# Mutations in a minibinder against a cupin domain protein

The target was a cupin domain protein from Eubacteriales.

Target sequence: MSFVRKAGEREAIEKEGAQGGPGTMRAHKLINQDEELLNKGRLFNDIVLEKGCGVGYHQHVGDAELYYILSGEAQYNDNGSIVTLHPGDLTFTGPGEYHGITNEKEEPLRFIALVVYE

Starting binder sequence: QPFSEEKALTLYRYYKRAKLYAEVGHDFPDDLMHDYRQVVKFVREAVASGDEEAAREAREYLRDLLDAVRRLQPNPKIVAEFEALAEPLVQ

Modelled complex:
């Protein structure tokens, strides 16, 4: 399998209350199905959170998630520890661990999320 | 459409993870339903392949997962959604 997916061809999604979090999560899917990650992951998204929006604090089960911050500033809950993230910062939440992310600033928060299976 | 050994292993991995969700009481519908749909997808492919052994094994995984979800999943909407997907395949 080989493909090029242009930015204008990406599937856009919006989710209210993502993982029980506040407001709207807007995303573009970078992959459309697990086979595009060789069935070793399920999510590769370019995510934007406006002010007051977030992905709720939740557990990963049988998988792990990475966030890579592209722009803006994030309030990140790492297993109960609050960390401020800036562009270029990377997070890893392993199987059984918890995280959540919110934007409290006027500048949109943009980050890449990747979920890989254990 | 052939049902390869790699597809059979992939189905097994989705099935194992989906059972883990039921066992630990994982309660976020979008995460749960993704793996349930993947299990159903691969079972449907195995059944459609014409390989009777692959179809039998795939149905066994699906029956076991359906039993676990019915016993352990606290959210009746998730149980009902998964039952609607799975029951046509397990006869």
């Amino acid at each position: 399998m080989s493909f090029v997916r242009k930015a204008g061809e990406r599937e856009a999604i919006e989710k209210e209350g993502a993982q029980g979090g506040p407001g709207t999560m807007r995303a573009h899917k970078l992959i459309n199905q697990d086979e595009e990650l060789l069935n070793k992951g399920r999510l590769f998204n370019d995510i934007v959170l406006e002010k007051g929006c977030g992905v709720g604090y939740h557990q990963h089960v049988g998988d792990a998630e990475l966030y890579y911050i592209l722009s803006g500033e994030a309030q990140y809950n790492d297993n109960g520890s609050i960390v401020t993230l800036h562009p270029g910062d990377l997070t890893f939440t392993g199987p059984g661990e918890y995280h959540g992310i919110t934007n409290e600033k006027e500048e949109p928060l943009r980050f890449i999320a990747l979920v890989v299976y254990e | 459409q052939p049902f390869s050994e790699e597809k059979a292993l992939t189905l097994y991995r989705y099935y194992k993870r989906a059972k883990l969700y039921a066992e630990v009481g994982h309660d976020f519908p979008d995460d749960l339903m993704h793996d349930y749909r993947q299990v159903v997808k691969f079972v449907r492919e195995a059944v459609a392949s014409g390989d009777e052994e692959a179809a039998r094994e795939a149905r066994e995984y699906l029956r076991d997962l359906l039993d676990a979800v019915r016993r352990l999943q606290p959210n009746p909407k998730i149980v009902a959604e998964f039952e609607a997907l799975a029951e046509p395949l397990v006869q």

All structures and outcomes here were computed, and none was measured.

## p.Tyr14Met + p.His26Ser

In binder helix 1, Tyr14 hydrogen-bonded to target Asp34 and rested against Tyr117, while binder loop residue His26 touched target Val61. When both mutations entered the starting design, predicted binding declined. Met14 only grazed target Asn39, and Ser26 had no lasting partner. Either loss could have mattered, and the starting sequence remained the working design.

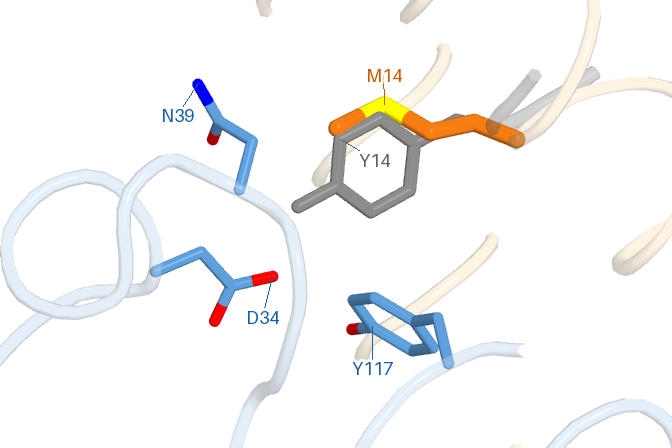
Mutation p.Tyr14Met, old side chain gray and new orange, with target Asp34, Asn39 and Tyr117 in blue. Dashes in these pictures mark polar contacts in a single prediction; some don't hold up in repeat predictions, and the text doesn't count them.

## p.Tyr61Met

Binder Tyr61, in helix 3, had no stable contact with the target. In this variant, modelled binding was about as strong as in the working design. Methionine also stayed clear of the interface and was not kept.

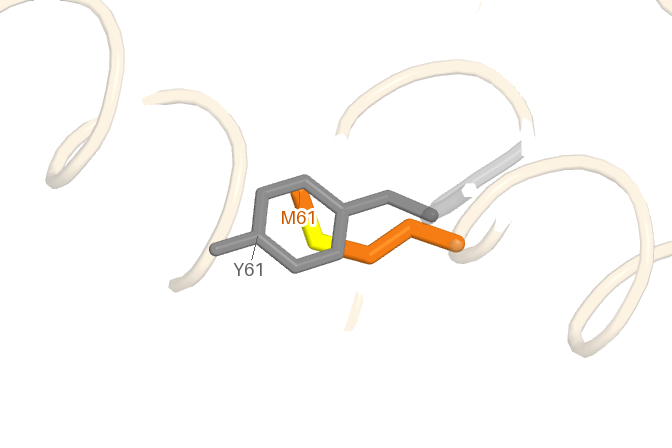
Mutation p.Tyr61Met, with no target residue near enough to draw.

## p.His26Tyr

Binder His26 leaned on target Val61. Tyrosine left the binder about equally potent in predicted binding. It covered the same valine, suggesting that either ring served, and histidine stayed.

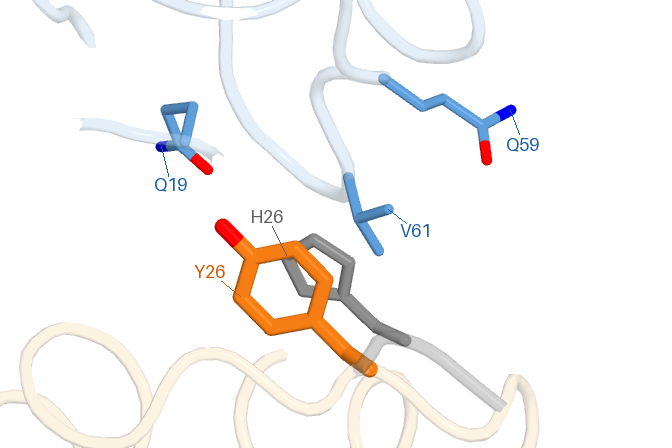
Mutation p.His26Tyr with target Gln19, Gln59 and Val61.

## p.Glu6Arg + p.Thr10Ile + p.Asp31Glu + p.Leu32Asn

Binder Thr10 (helix 1) touched target Asn39, and binder Asp31 (helix 2) formed a salt bridge with target Arg42. Binder Glu6 and Leu32 lacked stable partners. Built from the working design, this variant was the stronger predicted binder and replaced it.

Ile10 and Glu31 preserved the old contacts, with the longer glutamate adding a hydrogen bond to target Gln19. Binder Arg17 gained one to the target's Gly62 backbone, though it also neared the like-charged Arg42. No single mutation could be credited.

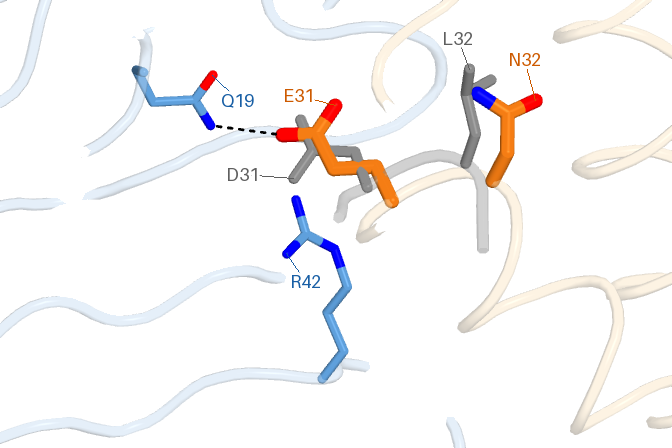
Mutations p.Asp31Glu + p.Leu32Asn with target Gln19 and Arg42.

## p.Gln38Tyr

Binder Gln38, in helix 2, brushed target Asp34, Glu35 and Asn39. Next to the working design, the variant was predicted to bind far worse. It could not be placed reliably on the target, perhaps because the rigid ring lacked room.

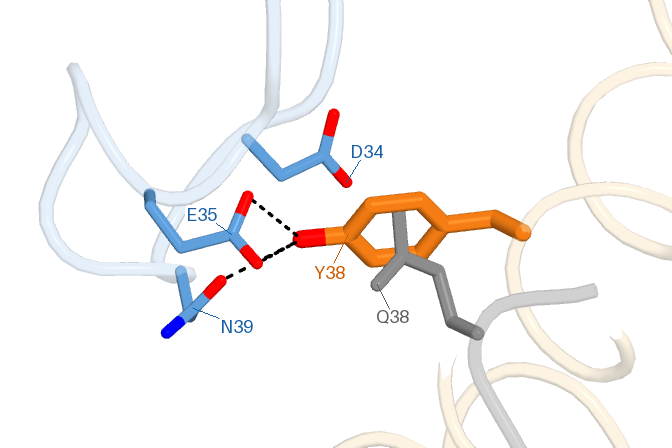
Mutation p.Gln38Tyr beside target Asp34, Glu35 and Asn39.

## p.Leu20Phe + p.Glu31Gly

Binder Leu20, in helix 1, lay against target Val61, while binder Glu31 engaged target Gln19 and Arg42. When these mutations were introduced, computed binding fell. Phe20 still met the valine, but Gly31 lost both partners, and binder Arg17 lost bonds to target Gly62 and Asp63. Removing the carboxylate was a plausible cause, though not isolated.

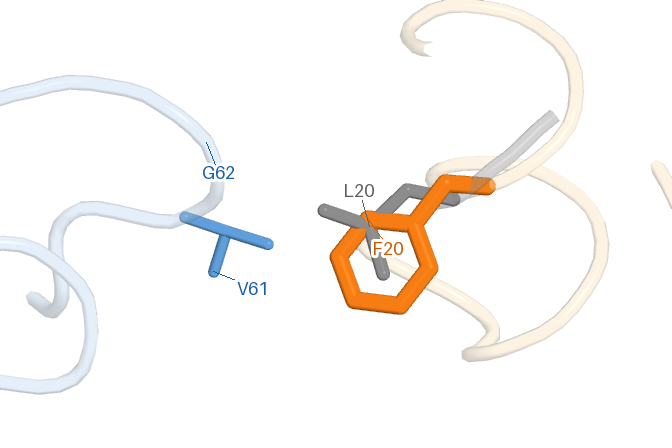
Mutation p.Leu20Phe with target Val61 and Gly62.

## p.Phe28Asp

Binder loop residue Phe28 now only skimmed target Gln19 and His58. In the aspartate variant, predicted binding was stronger than in the working design, and the mutation was kept. Asp28 lightly touched target Gln19, and binder Glu31 settled against target Arg42. A small polar group probably suited this edge better than a poorly buried ring.

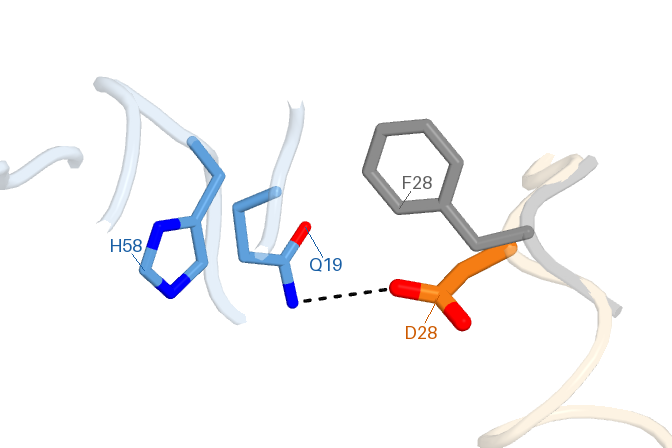
Mutation p.Phe28Asp beside target Gln19 and His58.

## p.Ile10Pro + p.His34Lys

Binder Ile10 touched target Asn39. In binder helix 2, His34 hydrogen-bonded to target Asp34 and Tyr117 and lay against Arg42. The pair rendered the binder far less potent in predicted binding, and no reliable complex emerged. Proline may have disrupted helix 1, or lysine may have failed to replace the ring's bonds while bringing positive charge near target Arg42.

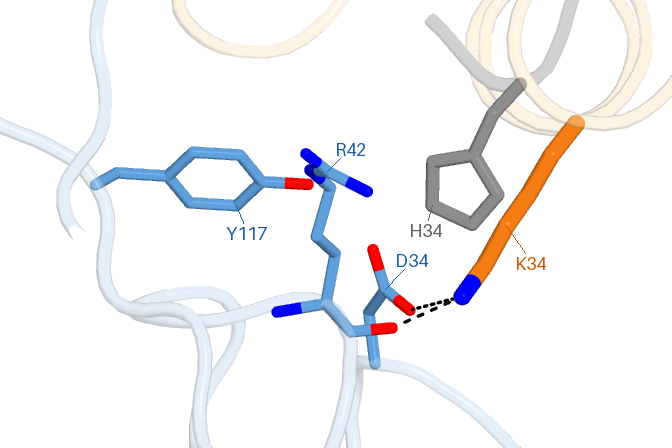
Mutation p.His34Lys with target Asp34, Arg42 and Tyr117.

## p.Tyr21Arg + p.His26Tyr

Binder Tyr21 (helix 1) and His26 both rested on target Val61. Derived from the working design, this variant was the stronger binder in the model and was carried forward.

Both new residues still met the valine. Arg21 also hydrogen-bonded to its backbone and formed a salt bridge with target Asp63, despite lying near target Arg42. Since p.His26Tyr alone had been neutral earlier, arginine was the likelier contributor.

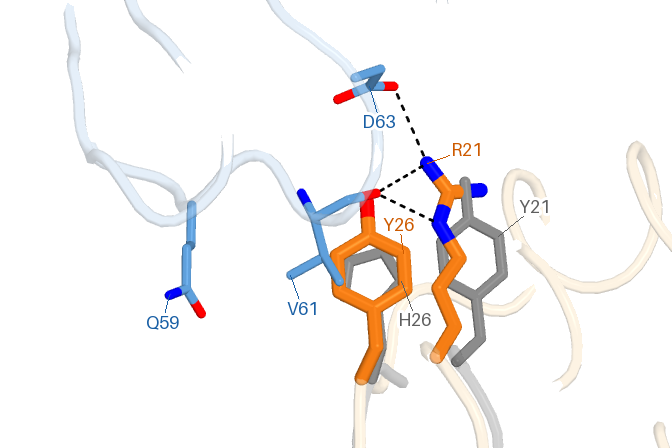
Mutations p.Tyr21Arg + p.His26Tyr with target Gln59, Val61 and Asp63.

## p.Tyr14Phe

Binder Tyr14 hydrogen-bonded to target Asp34 and Asn39 and pressed against Asn39 and Tyr117. Compared with the working design, the variant was expected to bind worse. Phenylalanine preserved the packing but lost the hydrogen bonds, pointing to the value of the hydroxyl.

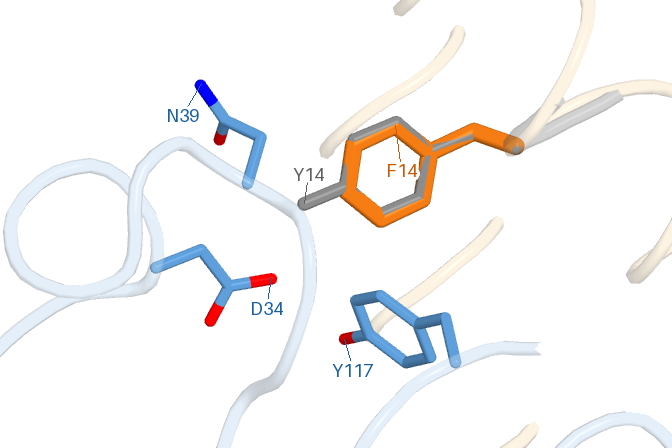
Mutation p.Tyr14Phe among target Asp34, Asn39 and Tyr117.

## p.Arg13Gln + p.Arg37Glu

Binder Arg13 (helix 1) grazed target Lys40, and binder Arg37 (helix 2) had no regular partner. When both were replaced, predicted binding held steady. Gln13 just reached target Glu118 and Glu37 stayed free, so both positions seemed peripheral. Neither mutation was retained.

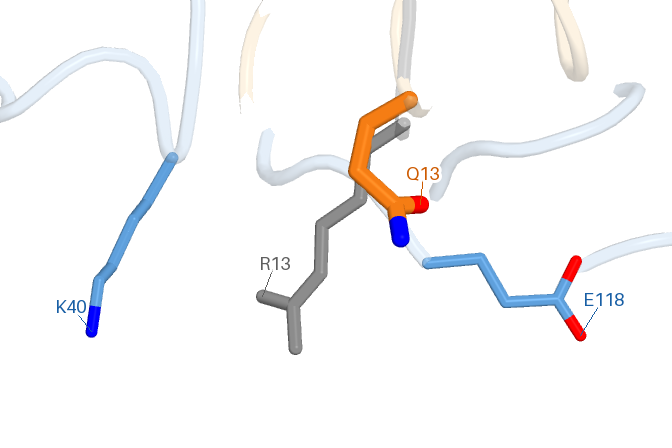
Mutation p.Arg13Gln with target Lys40 and Glu118.

## p.Glu5Pro + p.Asp35Gly + p.Glu60Ala

Binder Asp35 (helix 2) brushed target Tyr117, while binder Glu5 (helix 1) and Glu60 (helix 3) made no lasting contact. In this variant, modelled binding was stronger, and it became the working design.

None of the new residues engaged the target. Binder Arg17 gained a hydrogen bond to the target's Gly62 backbone, a contact that came and went between models, and binder His34 lost its bond to target Tyr117. These shifts did not clearly explain the gain.

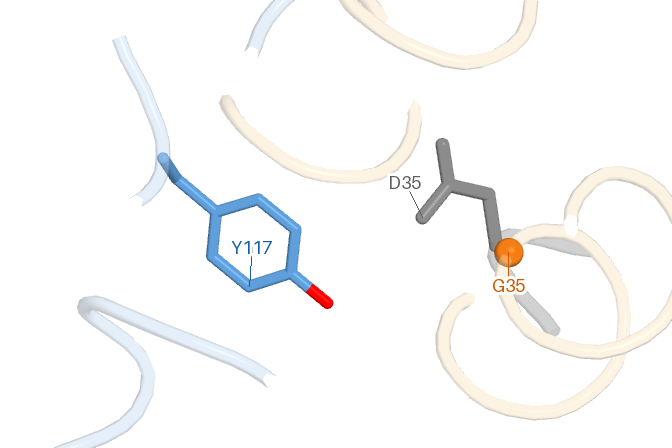
Mutation p.Asp35Gly near target Tyr117.

## p.Asp28Phe + p.Glu31Asp + p.Asn32Leu + p.Gly35Asp

Binder Asp28 now hydrogen-bonded to target Gln19, and binder Glu31 paired with target Arg42. Binder Asn32 and Gly35 had no partners. Restoring the starting residues made the binder less potent in predicted binding.

Phe28 traded the hydrogen bond for packing against target Gln19 and His58. Binder Asp31 kept the salt bridge, Asp35 grazed target Tyr117, and the preceding hydrogen-bond shifts at binder Arg17 and His34 reversed. The earlier result at position 28 suggested that phenylalanine contributed to the decline.

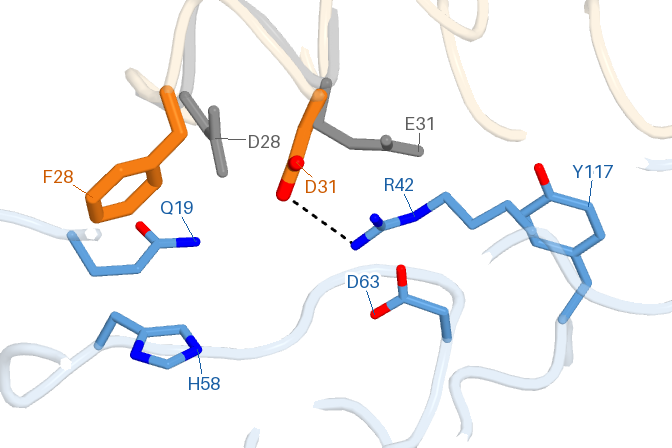
Mutations p.Glu31Asp + p.Asp28Phe with target Gln19, Arg42, His58, Asp63 and Tyr117.

## p.Glu31Asp

Binder Glu31 lay against target Arg42 in a salt bridge, near the like-charged Asp63. Built from the working design, the variant was predicted to be neither stronger nor weaker. Aspartate made the same contacts, suggesting that charge mattered more than length. Glutamate stayed.

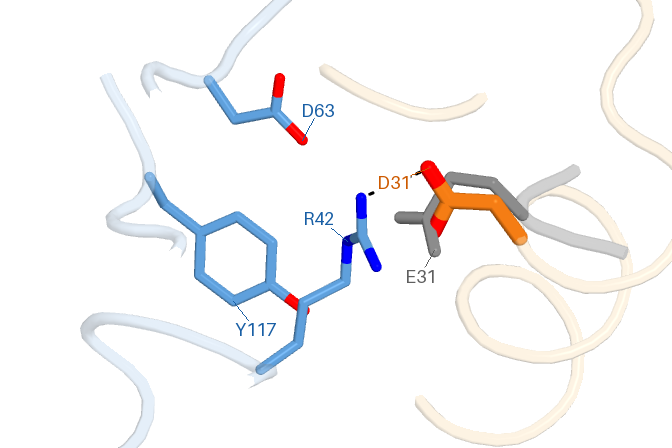
Mutation p.Glu31Asp beside target Arg42, Asp63 and Tyr117.

## p.Ile10Arg + p.Arg17Asn + p.Gln38His

In binder helix 1, Ile10 touched target Asn39, and Arg17 lay across target Gly62 and Tyr117, bonding to the glycine backbone. Binder Gln38 skimmed target Asp34, Glu35 and Asn39. Next to the working design, the variant bound far worse in the model.

Arg10 still met target Asn39, His38 leaned on target Asp34, and Asn17 held target Gly62 but lost Tyr117. Binder Leu20, Asp28 and Asp30 lost interactions with target Val61, Gln19 and Lys15, respectively. The interface may have shifted, with no single mutation clearly responsible.

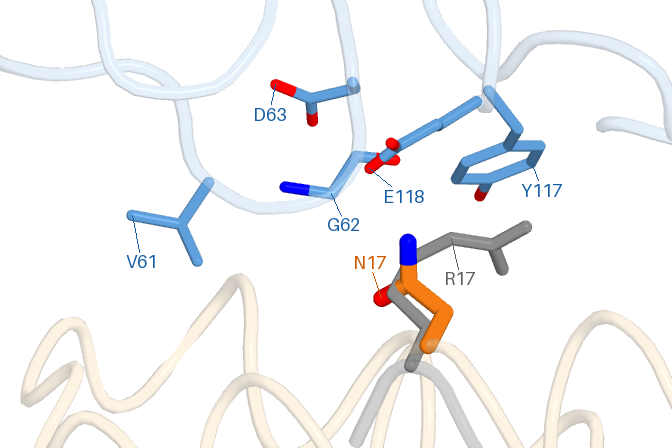
Mutation p.Arg17Asn with target Val61, Gly62, Asp63, Tyr117 and Glu118.

## p.Arg17His

Binder Arg17 contacted target Tyr117 and hydrogen-bonded to the Gly62 backbone. When histidine was introduced, predicted binding declined sharply. It touched both residues but lacked the hydrogen bond, and binder Glu31 packed less closely with target Arg42. Arginine's combination of reach, charge and hydrogen bonding was probably needed.

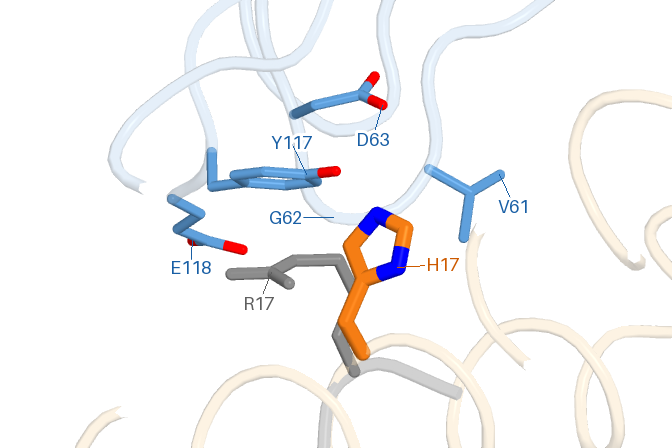
Mutation p.Arg17His among target Val61, Gly62, Asp63, Tyr117 and Glu118.

## p.Arg6Met + p.Asp28Asn

Binder Arg6 brushed target Leu38, and binder Asp28 hydrogen-bonded to target Gln19. In this variant, computed binding roughly matched the working design, which stayed unchanged. Met6 made no lasting contact, while Asn28 preserved the hydrogen bond, implying that charge was dispensable there.

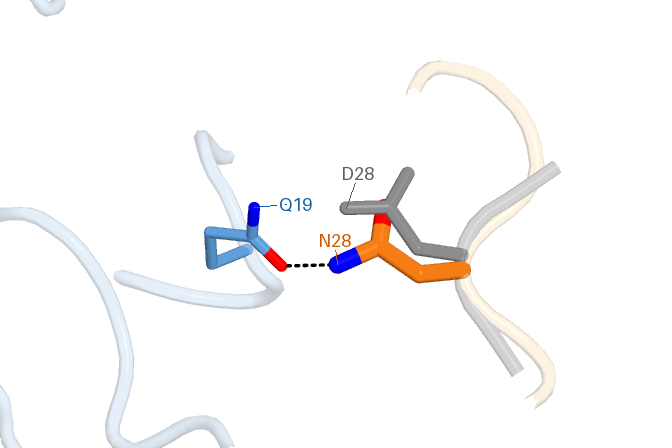
Mutation p.Asp28Asn near target Gln19.

## p.Ile10Glu + p.Arg21Lys + p.Tyr26Ile

Binder Ile10 touched target Asn39. Binder Arg21 and Tyr26 met target Val61, with the arginine also bonding to its backbone and to target Asp63. The mutations left the binder about equally potent in predicted binding and were not kept.

Glu10 only grazed target Leu38 and Asn39. Lys21 lost the backbone bond but retained the salt bridge and, like Ile26, the valine contact, which may have sufficed. Binder Asp28 exchanged its hydrogen bond for a salt bridge with target Lys15.

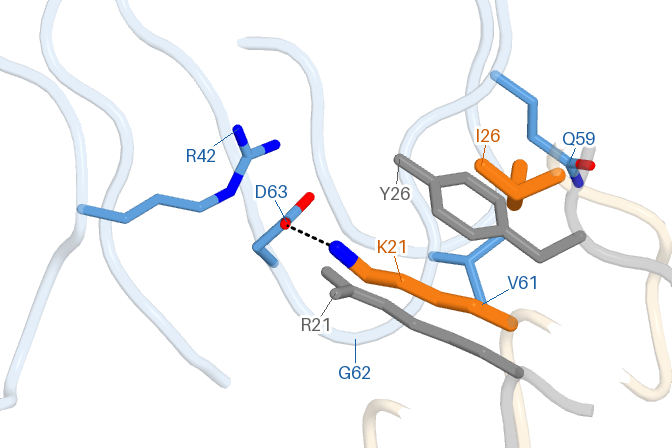
Mutations p.Arg21Lys + p.Tyr26Ile with target Arg42, Gln59, Val61, Gly62 and Asp63.

## The final design and what the predictions favored

The best design emerged from p.Glu5Pro + p.Asp35Gly + p.Glu60Ala and also carried p.Glu6Arg + p.Thr10Ile + p.Tyr21Arg + p.His26Tyr + p.Phe28Asp + p.Asp31Glu + p.Leu32Asn. It was predicted to bind far better than the start, with a confidently modelled interface.

Final sequence: QPFSPRKALILYRYYKRAKLRAEVGYDDPDENMHGYRQVVKFVREAVASGDEEAAREARAYLRDLLDAVRRLQPNPKIVAEFEALAEPLVQ

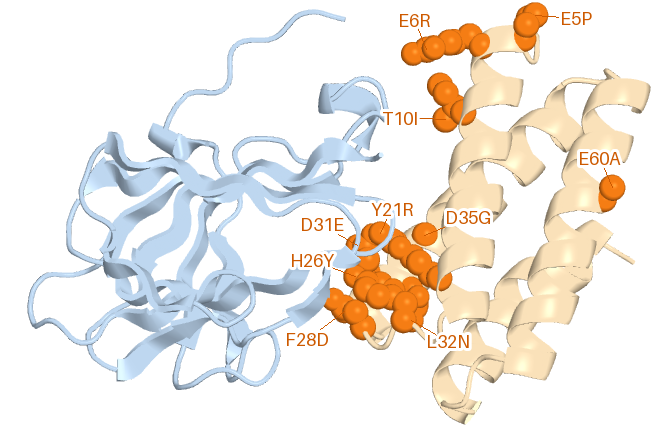
The final complex, target pale blue and binder pale orange, with side chains changed from the start as orange spheres.

The predictions most clearly favored binder Tyr14, whose hydroxyl reached target Asp34 and Asn39, and binder Arg17, spanning target Gly62 and Tyr117. Around target Val61, they favored nonpolar packing from binder positions 20 and 26, plus a long, positive residue at 21 to reach target Asp63. Binder position 28 suited a small polar partner for target Gln19, and 31 accepted either acid opposite target Arg42.

Binder His34 bonded to target Asp34, and binder Asp30 and Lys41 paired with target Lys15 and Glu35, though none was tested alone. The predictions argued against removing the hydroxyl at binder position 14, shortening 17, or placing phenylalanine at 28 or tyrosine at 38. Proline at 10, glycine at 31 and lysine at 34 also looked best avoided, although each appeared only in combination.